# Design review: a helical minibinder against an LprI family lysozyme inhibitor protein

The target is a lysozyme inhibitor LprI family protein from Pseudomonadota.

Target sequence: MYIPCQRISWMLGTAMSMALPSAQAATACEDKAQNQAQLTACAAADLKQANARLNQLYREMQTRLSGDQRTVKLLVDAQKKWLGFRDAECALQTVRTTGGSIQSMNVASCLAALTQSRAKDFENLLGCSLAAGEQERASCAIPREASR

Starting binder: SLPEELYKDLAELAQRILRGEAKDPEEELKKIKEKYTAKAAKSPKMLKFVEKMVNILGDDIKNILNGGPNTPEYIESILKTLKRIMERVIAQQ

Modelled complex:
């Protein structure tokens, strides 16, 4: 099955990003905010929550990999490189608002979005063994969730 | 509606600042605040909304006046933030 990147790209670029993600980002925190500093605090709280979720998924993956030190090493290395990528990408994406009073909010929002996207990647890796037939479970990078 | 009118007036001020056409941006913002505070006088919720929108653009105006960025990209980012807040208030009515 093939899904071309071009179809997905132009669909996402036209309309959908304004409605649903904005509604979720317009939380009780932003409703209470009265200035840009308080909006920045809301974005920082979103990042903290995204980091906590990502860390929870990361620990679950390490638990499932108990005794598989080679795969743990691959996971740790991938996550270190991803963290460096996240920080560099958000510096790039927000470069045009550098020096503005909105900058901290823009950076925190970018970091939160990339962290949420990475968490979705980890959810997919963890869900491989739940969605796969028994034949395909052996090919999952992260083995089946097991009771401890 | 009052939220849409306020947004449009703030967006026009921001665009005039970008074009170098606002000789006293803080005074122009103060006049917008007075106009919409009067229009919102009977609604505590609308008064809070007016104050929030004005405070946010005011923070950016002060930063621009202190040598911060005054570019199309920066102004657009400010306006996206203000528009999101306006749309949220409309949805809550």

Every structure and every binding outcome below was computed, the latter from a model's own score of the interface; nothing was measured.

## Trial 1: D59A

Trial 1 made one change, D59A, on the binder's third helix. Carrying D59A, the binder was, in relation to the running best, impaired in predicted binding. In the starting design, the side chain of D59 hydrogen-bonded to the backbone of the target's Q36 and lay against that residue. With alanine there, the model could not settle on a reliable placement. Alanine's small, nonpolar side chain cannot form that hydrogen bond, which probably accounts for the loss. The starting design remained the running best.

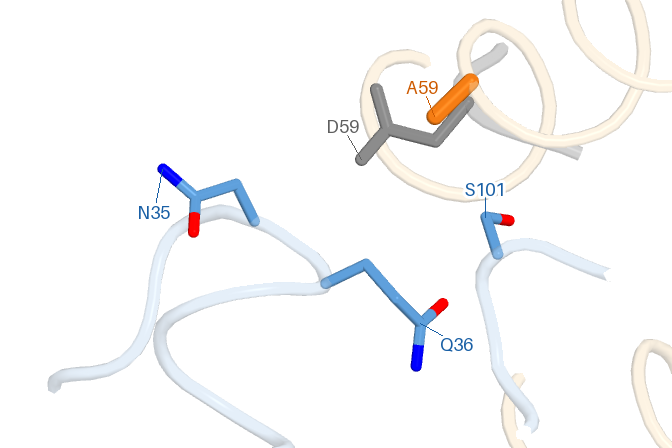
Close-up of D59A, with the old side chain in gray, the new one in orange and the target's N35, Q36 and S101 in blue. Only one of the repeated predictions is pictured each time, with dashes for its possible hydrogen bonds; some don't hold up in repeat predictions, and the text doesn't count them.

## Trial 2: E51D, D59E, R84T, R88P

Trial 2 combined E51D and D59E on helix 3 with R84T and R88P on helix 4. Judged against the running best, the set conferred diminished predicted binding to the target. The binder's E51 had only grazed the target's Q34, but the other three sites did more: D59 held the Q36 backbone, R84 formed a salt bridge with the target's E30, and R88 formed one with its D31. No dependable pose emerged for the variant. Losing two positive charges that faced acidic residues is a likely contributor, though the four changes cannot be separated. The running best did not change.

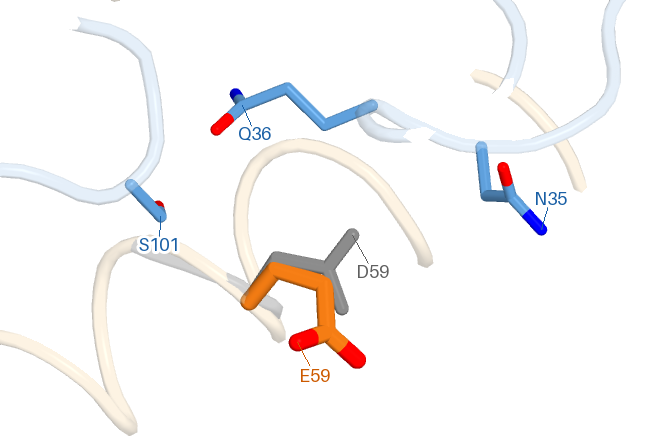
D59E laid onto the earlier design's pose, near the target's N35, Q36 and S101.

## Trial 3: E51L, D59T, E73Q, R88F

Trial 3 put E51L and D59T on helix 3, and E73Q and R88F on helix 4. The binder bearing these changes was predicted to stick to the target worse than the running best. D59 and R88 had the roles already described, while the binder's E73 rested against the target's R96, a pairing of opposite charges. The variant's placement was again unreliable. Three of the changes swapped a charged side chain for a neutral one at a site facing polar or charged target residues, which may explain the drop, but no single change can be blamed. The starting design was kept.

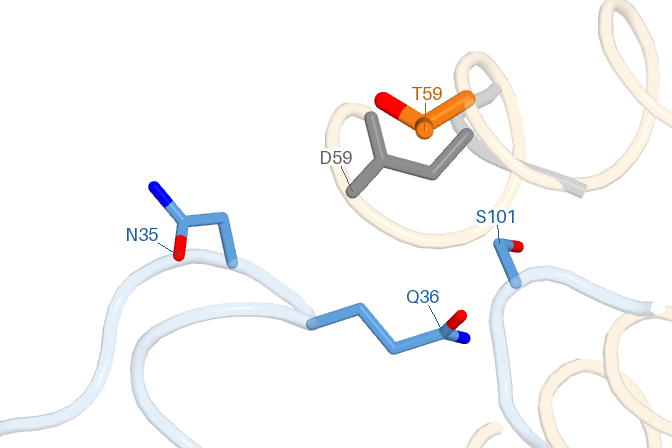
D59T laid onto the earlier design's pose, near the target's N35, Q36 and S101.

## Trial 4: S1N, L6F, D60H, Q92R

Trial 4 joined S1N at the binder's first residue, L6F on helix 1, D60H on helix 3 and Q92R near the end of helix 4. With these changes, predicted binding came out stronger than for the running best. Residues 1 and 6 had no lasting contact with the target before or after. H60 kept D60's hydrogen bonds to the target's Q36 and S101 and also lay against Q36, S101 and I102. At position 92, glutamine's hydrogen bond to the target's D31 became a salt bridge from arginine. The added positive charge beside an acidic residue plausibly helped, though the four changes were never tested apart. All four were carried forward in the new running best.

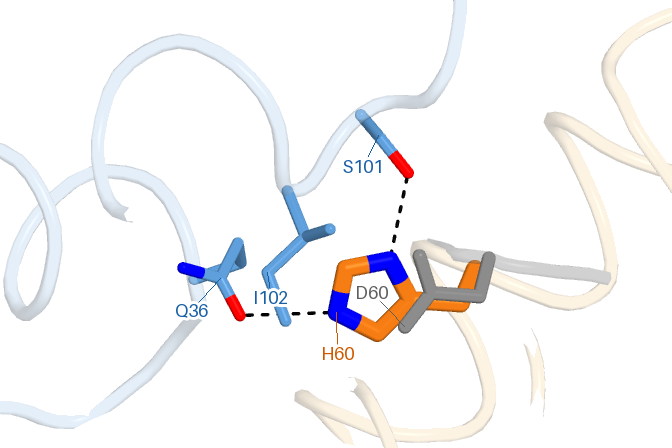
Close-up of D60H, with the target's Q36, S101 and I102.

## Trial 5: E73D, Y74W, R88N, R92Y

Trial 5 made four changes on helix 4: E73D, Y74W, R88N and R92Y. Carrying them, the binder was, in relation to the running best, severely impaired in predicted binding. Y74 had lain against the target's T97, G100 and I102 and hydrogen-bonded to S101. R88 had bridged to both E30 and D31 and also touched T27, while R92 paired with D31. None of these contacts could be confirmed afterwards, because the pose was no longer trustworthy. Replacing two arginines with neutral residues opposite acidic ones is the likeliest cause, but the effects of W74 and D73 remain unresolved. The trial 4 design stayed as the running best.

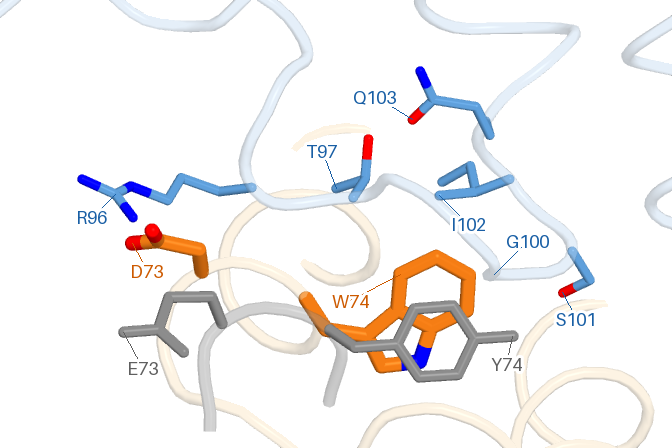
Close-up of Y74W and E73D, near the target's R96, T97, G100, S101, I102 and Q103.

## Trial 6: I56Y, R84V, R88Y, R92K

Trial 6 paired I56Y on helix 3 with R84V, R88Y and R92K on helix 4. Judged against the running best, the combination conferred far weaker predicted binding to the target. The binder's I56 had nestled against the target's N35 and L39, and its three arginines had answered the acidic pair E30 and D31. The model found no firm placement for the variant. Lysine keeps the charge at 92, but valine and tyrosine remove it at 84 and 88, which probably hurt; the part played by I56Y is unknown. The running best was unchanged.

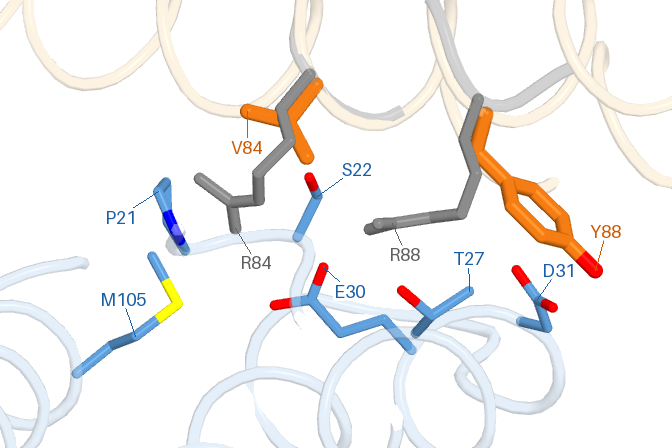
R88Y and R84V laid onto the earlier design's pose, near the target's P21, S22, T27, E30, D31 and M105.

## Trial 7: K52N, I56V, E73M, R84V

Trial 7 brought together K52N and I56V on helix 3 with E73M and R84V on helix 4. The binder bearing them was predicted to stick to the target far worse than the running best. K52 had reached the backbone of the target's E30 and A33, I56 had covered N35 and L39, E73 had met R96, and R84 had paired with E30. The new pose could not be relied on. Three charged side chains became neutral at once, a probable source of the loss, while I56V was the mildest swap in chemical terms. None of the four changes was kept.

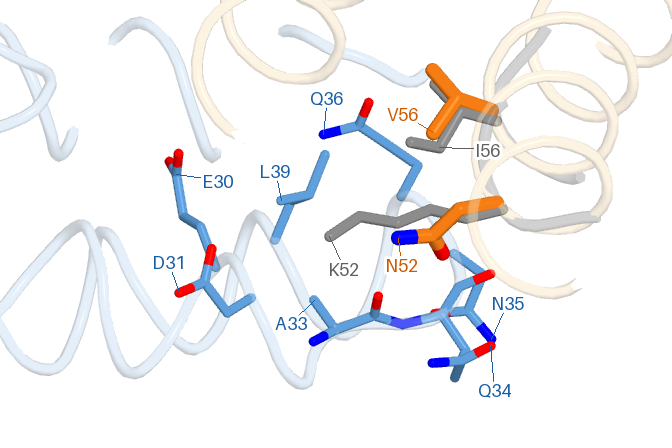
K52N and I56V laid onto the earlier design's pose, near the target's E30, D31, A33, Q34, N35, Q36 and L39.

## Trial 8: D59S, I78A

Trial 8 coupled D59S on helix 3 with I78A on helix 4. With these changes, predicted binding came out much weaker than for the running best. D59 still held the backbone of the target's Q36, whereas I78 made only marginal contact with I102. The variant had no dependable pose. Serine can hydrogen-bond but is shorter than aspartate and uncharged, so it may not replace D59 here; I78A could also have contributed. The running best stood.

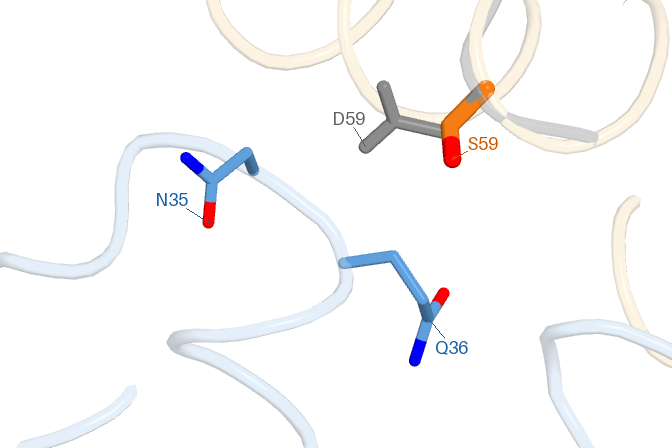
D59S laid onto the earlier design's pose, near the target's N35 and Q36.

## Trial 9: N63S, T81I

Trial 9 changed N63S on helix 3 and T81I on helix 4. Carrying both, the binder was, in relation to the running best, strongly impaired in predicted binding. N63 had leaned on the target's S101, and T81 on its M105. Afterwards the complex could not be placed with confidence. These modest contacts do not explain so large a drop, nor do they show which change mattered more. Both were dropped.

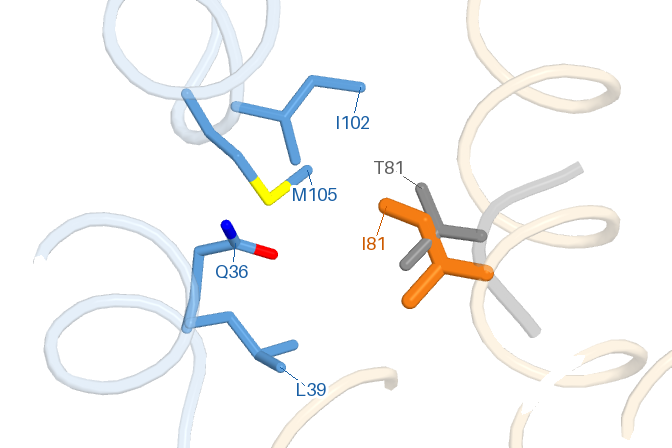
Close-up of T81I, near the target's Q36, L39, I102 and M105.

## Trial 10: K48E, K52Y, D59T, I78V

Trial 10 set K48E, K52Y and D59T on helix 3 alongside I78V on helix 4. Judged against the running best, the set conferred greatly diminished predicted binding to the target. K48 and I78 had been peripheral, but K52 held the backbone of the target's E30 and A33, and D59 that of Q36. No reliable pose followed. Removing K52's positive charge near acidic E30 and D31 probably counted against the variant, with D59T a second suspect. The trial 4 design was retained.

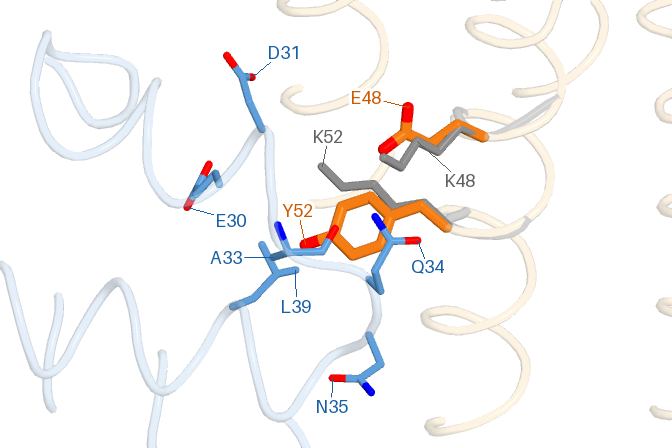
K52Y and K48E laid onto the earlier design's pose, near the target's E30, D31, A33, Q34, N35 and L39.

## Trial 11: T37S

Trial 11 made a single change, T37S, on helix 2. The binder bearing T37S was predicted to stick to the target about as well as the running best. Neither threonine nor serine had a lasting contact with the target. The two are small, polar and alike, which fits the lack of effect. The change was not carried forward.

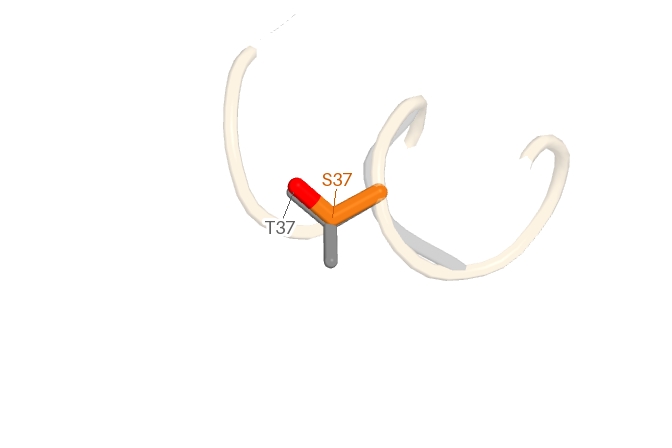
Close-up of T37S, the old binder laid onto the new pose, with no target residue close enough to be drawn.

## Trial 12: S77G

Trial 12 also made one change, S77G, on helix 4. With S77G, predicted binding came out far weaker than for the running best. S77 had hydrogen-bonded to the target's N106, and the glycine variant had no trustworthy pose. Glycine has no side chain to make that bond, and it also tends to loosen helices, so either effect could lie behind the loss. Because S77G stood alone, the drop belongs to this position. Serine was kept.

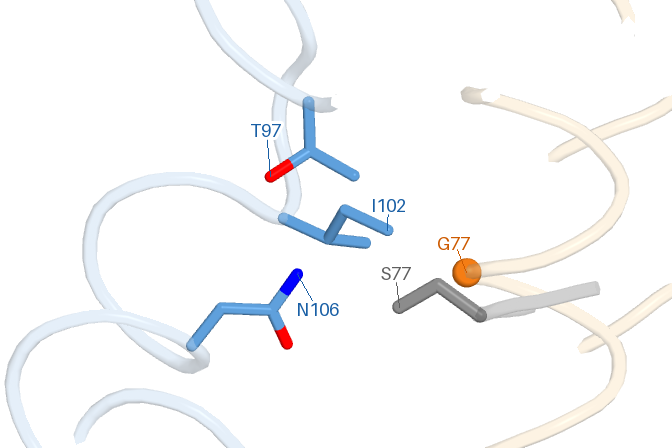
Close-up of S77G, near the target's T97, I102 and N106.

## Trial 13: Y74I

Trial 13 made one change on helix 4, Y74I. Carrying it, the binder was, in relation to the running best, improved in predicted binding. Isoleucine stayed against the target's T97 and G100 but gave up tyrosine's hydrogen bonds to S101 and its contact with I102. Elsewhere, N63 gained a hydrogen bond to the backbone of G99 and I78 settled against I102, while K52 lost its bond to the A33 backbone and H60 its contacts with Q36. A compact, greasy side chain may simply suit this spot, but the mixed contacts do not fully explain the gain. Y74I joined the running best.

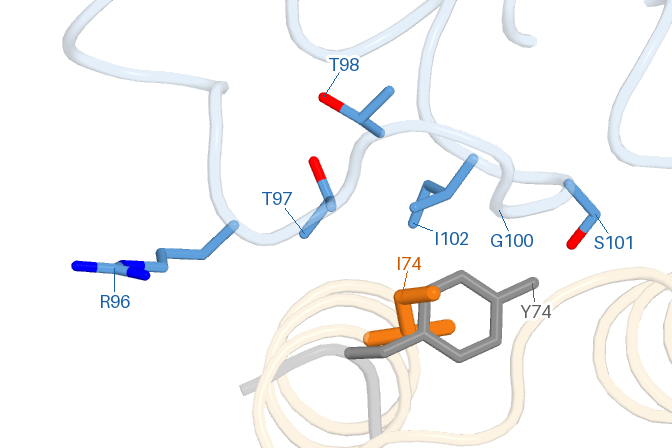
Close-up of Y74I, with the target's R96, T97, T98, G100, S101 and I102.

## Trial 14: H60F, I74F

Trial 14 combined H60F on helix 3 with I74F on helix 4. Judged against the running best, the pair conferred much poorer predicted binding to the target. H60 by now only brushed the target's S101, while I74 sat against T97 and G100. The variant could not be placed reliably. Phenylalanine is bulkier than isoleucine and may fit position 74 less well, but H60F came with it, so the cause stays open. I74 and H60 were both kept.

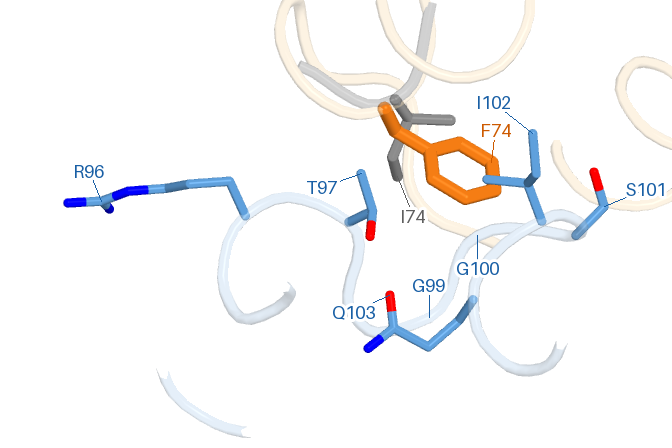
I74F laid onto the earlier design's pose, near the target's R96, T97, G99, G100, S101, I102 and Q103.

## Trial 15: N63Y, I74L, R88Y, R92K

Trial 15 placed N63Y on helix 3 and I74L, R88Y and R92K on helix 4. The binder bearing these changes was predicted to stick to the target worse than the running best. This time the contacts could be read. L74 still met T97 and G100. Y63 touched G100 and S101 but lost asparagine's hydrogen bond to the G99 backbone. Y88 stayed near T27 and D31 without the salt bridges to E30 and D31, and K92 had no steady contact. The lost charge pairing is the likeliest reason. The running best held.

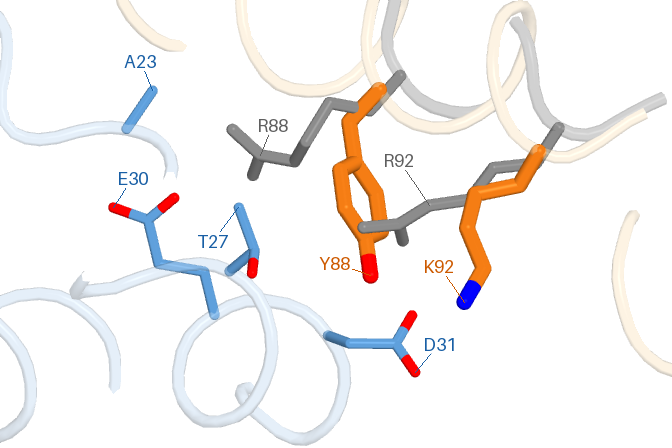
Close-up of R88Y and R92K, with the target's A23, T27, E30 and D31.

## Trial 16: L18V, V89F

Trial 16 changed L18V on helix 1 and V89F on helix 4. With both, predicted binding came out stronger than for the running best. Neither position had a lasting contact with the target, before or after. Elsewhere, K52 regained its hydrogen bond to the A33 backbone, S77 moved against I102 and T81 made added contact with M105, while R88 no longer touched T27. Any benefit was presumably indirect, and the contacts do not show how it arose or which change brought it. Both entered the running best.

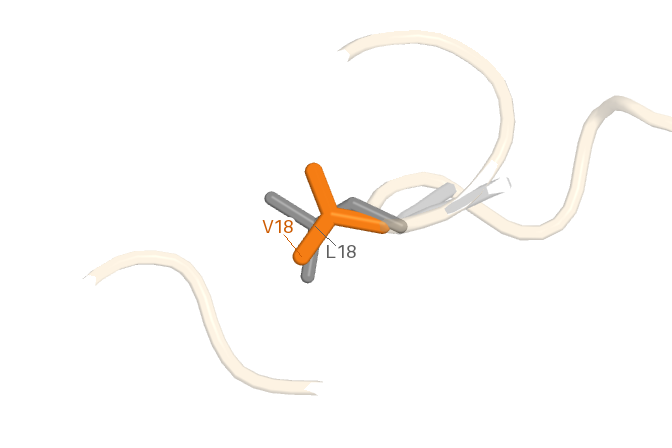
Close-up of L18V, with no target residue close enough to be drawn.

## Trial 17: N55F, N63Y, I78L, R88K

Trial 17 combined N55F and N63Y on helix 3 with I78L and R88K on helix 4. Carrying them, the binder was, in relation to the running best, drastically impaired in predicted binding. N55 had hydrogen-bonded to the backbone of the target's Q34 and N63 to that of G99; I78 had rested on I102, and R88 had paired with D31. The variant lacked a dependable pose. Phenylalanine cannot supply N55's side-chain hydrogen bond, a plausible part of the loss, though the changes were not separated. The trial 16 design remained the best overall.

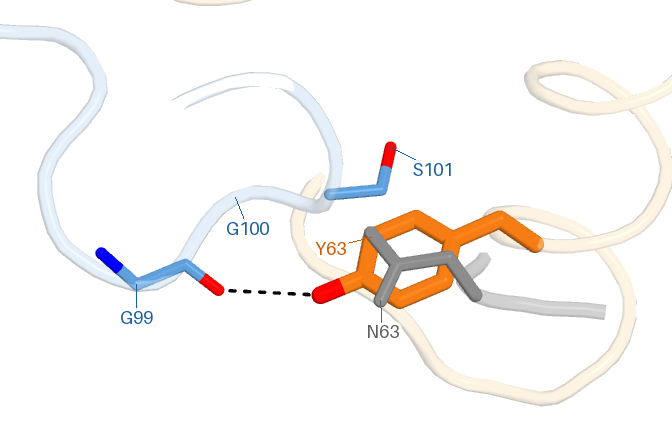
Close-up of N63Y, near the target's G99, G100 and S101.

## The final design

The best design carried S1N, L6F, L18V, D60H, Y74I, V89F and Q92R, and its predicted binding was far better than that of the starting binder.

Final binder: NLPEEFYKDLAELAQRIVRGEAKDPEEELKKIKEKYTAKAAKSPKMLKFVEKMVNILGDHIKNILNGGPNTPEIIESILKTLKRIMERFIARQ

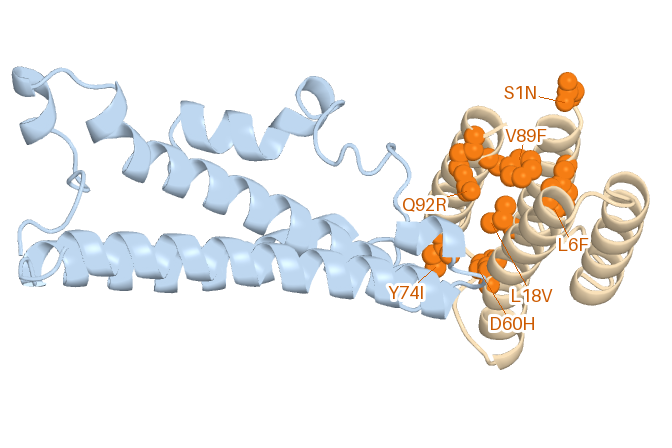
The whole final complex, with the target in pale blue, the binder in pale orange and the side chains that differ from the start shown as orange spheres.

## What this target wants from a binder

The predictions favor two neighboring helices, 3 and 4, that carry nearly the whole interface. Opposite the target's acidic E30 and D31, they favor positive side chains: arginine at 84, 88 and 92, and lysine at 52. Every set that altered R84, R88 or K52 lost predicted binding, including one with R88K, though none of these changes was tested alone.

Along the target's loops, short polar side chains that reach the backbone are favored. D59 is the best supported: alanine alone weakened predicted binding, and glutamate, threonine and serine all appeared in losing sets. N55 and N63 look similar, on thinner evidence. S77 should stay, since glycine alone was very costly.

At 74, isoleucine beat tyrosine in a clean comparison; tryptophan, phenylalanine and leucine appeared only in losing combinations, so their own effects are unknown. I56 and I78 offer greasy contact to L39 and I102 respectively, and E73 faces R96; changes there also lost, but always in company.

The predictions therefore advise against neutralizing the arginines, trimming D59 or S77, or changing several contact residues at once. Positions away from the target are freer: T37S made no difference, and L18V with V89F helped for reasons the contacts leave open.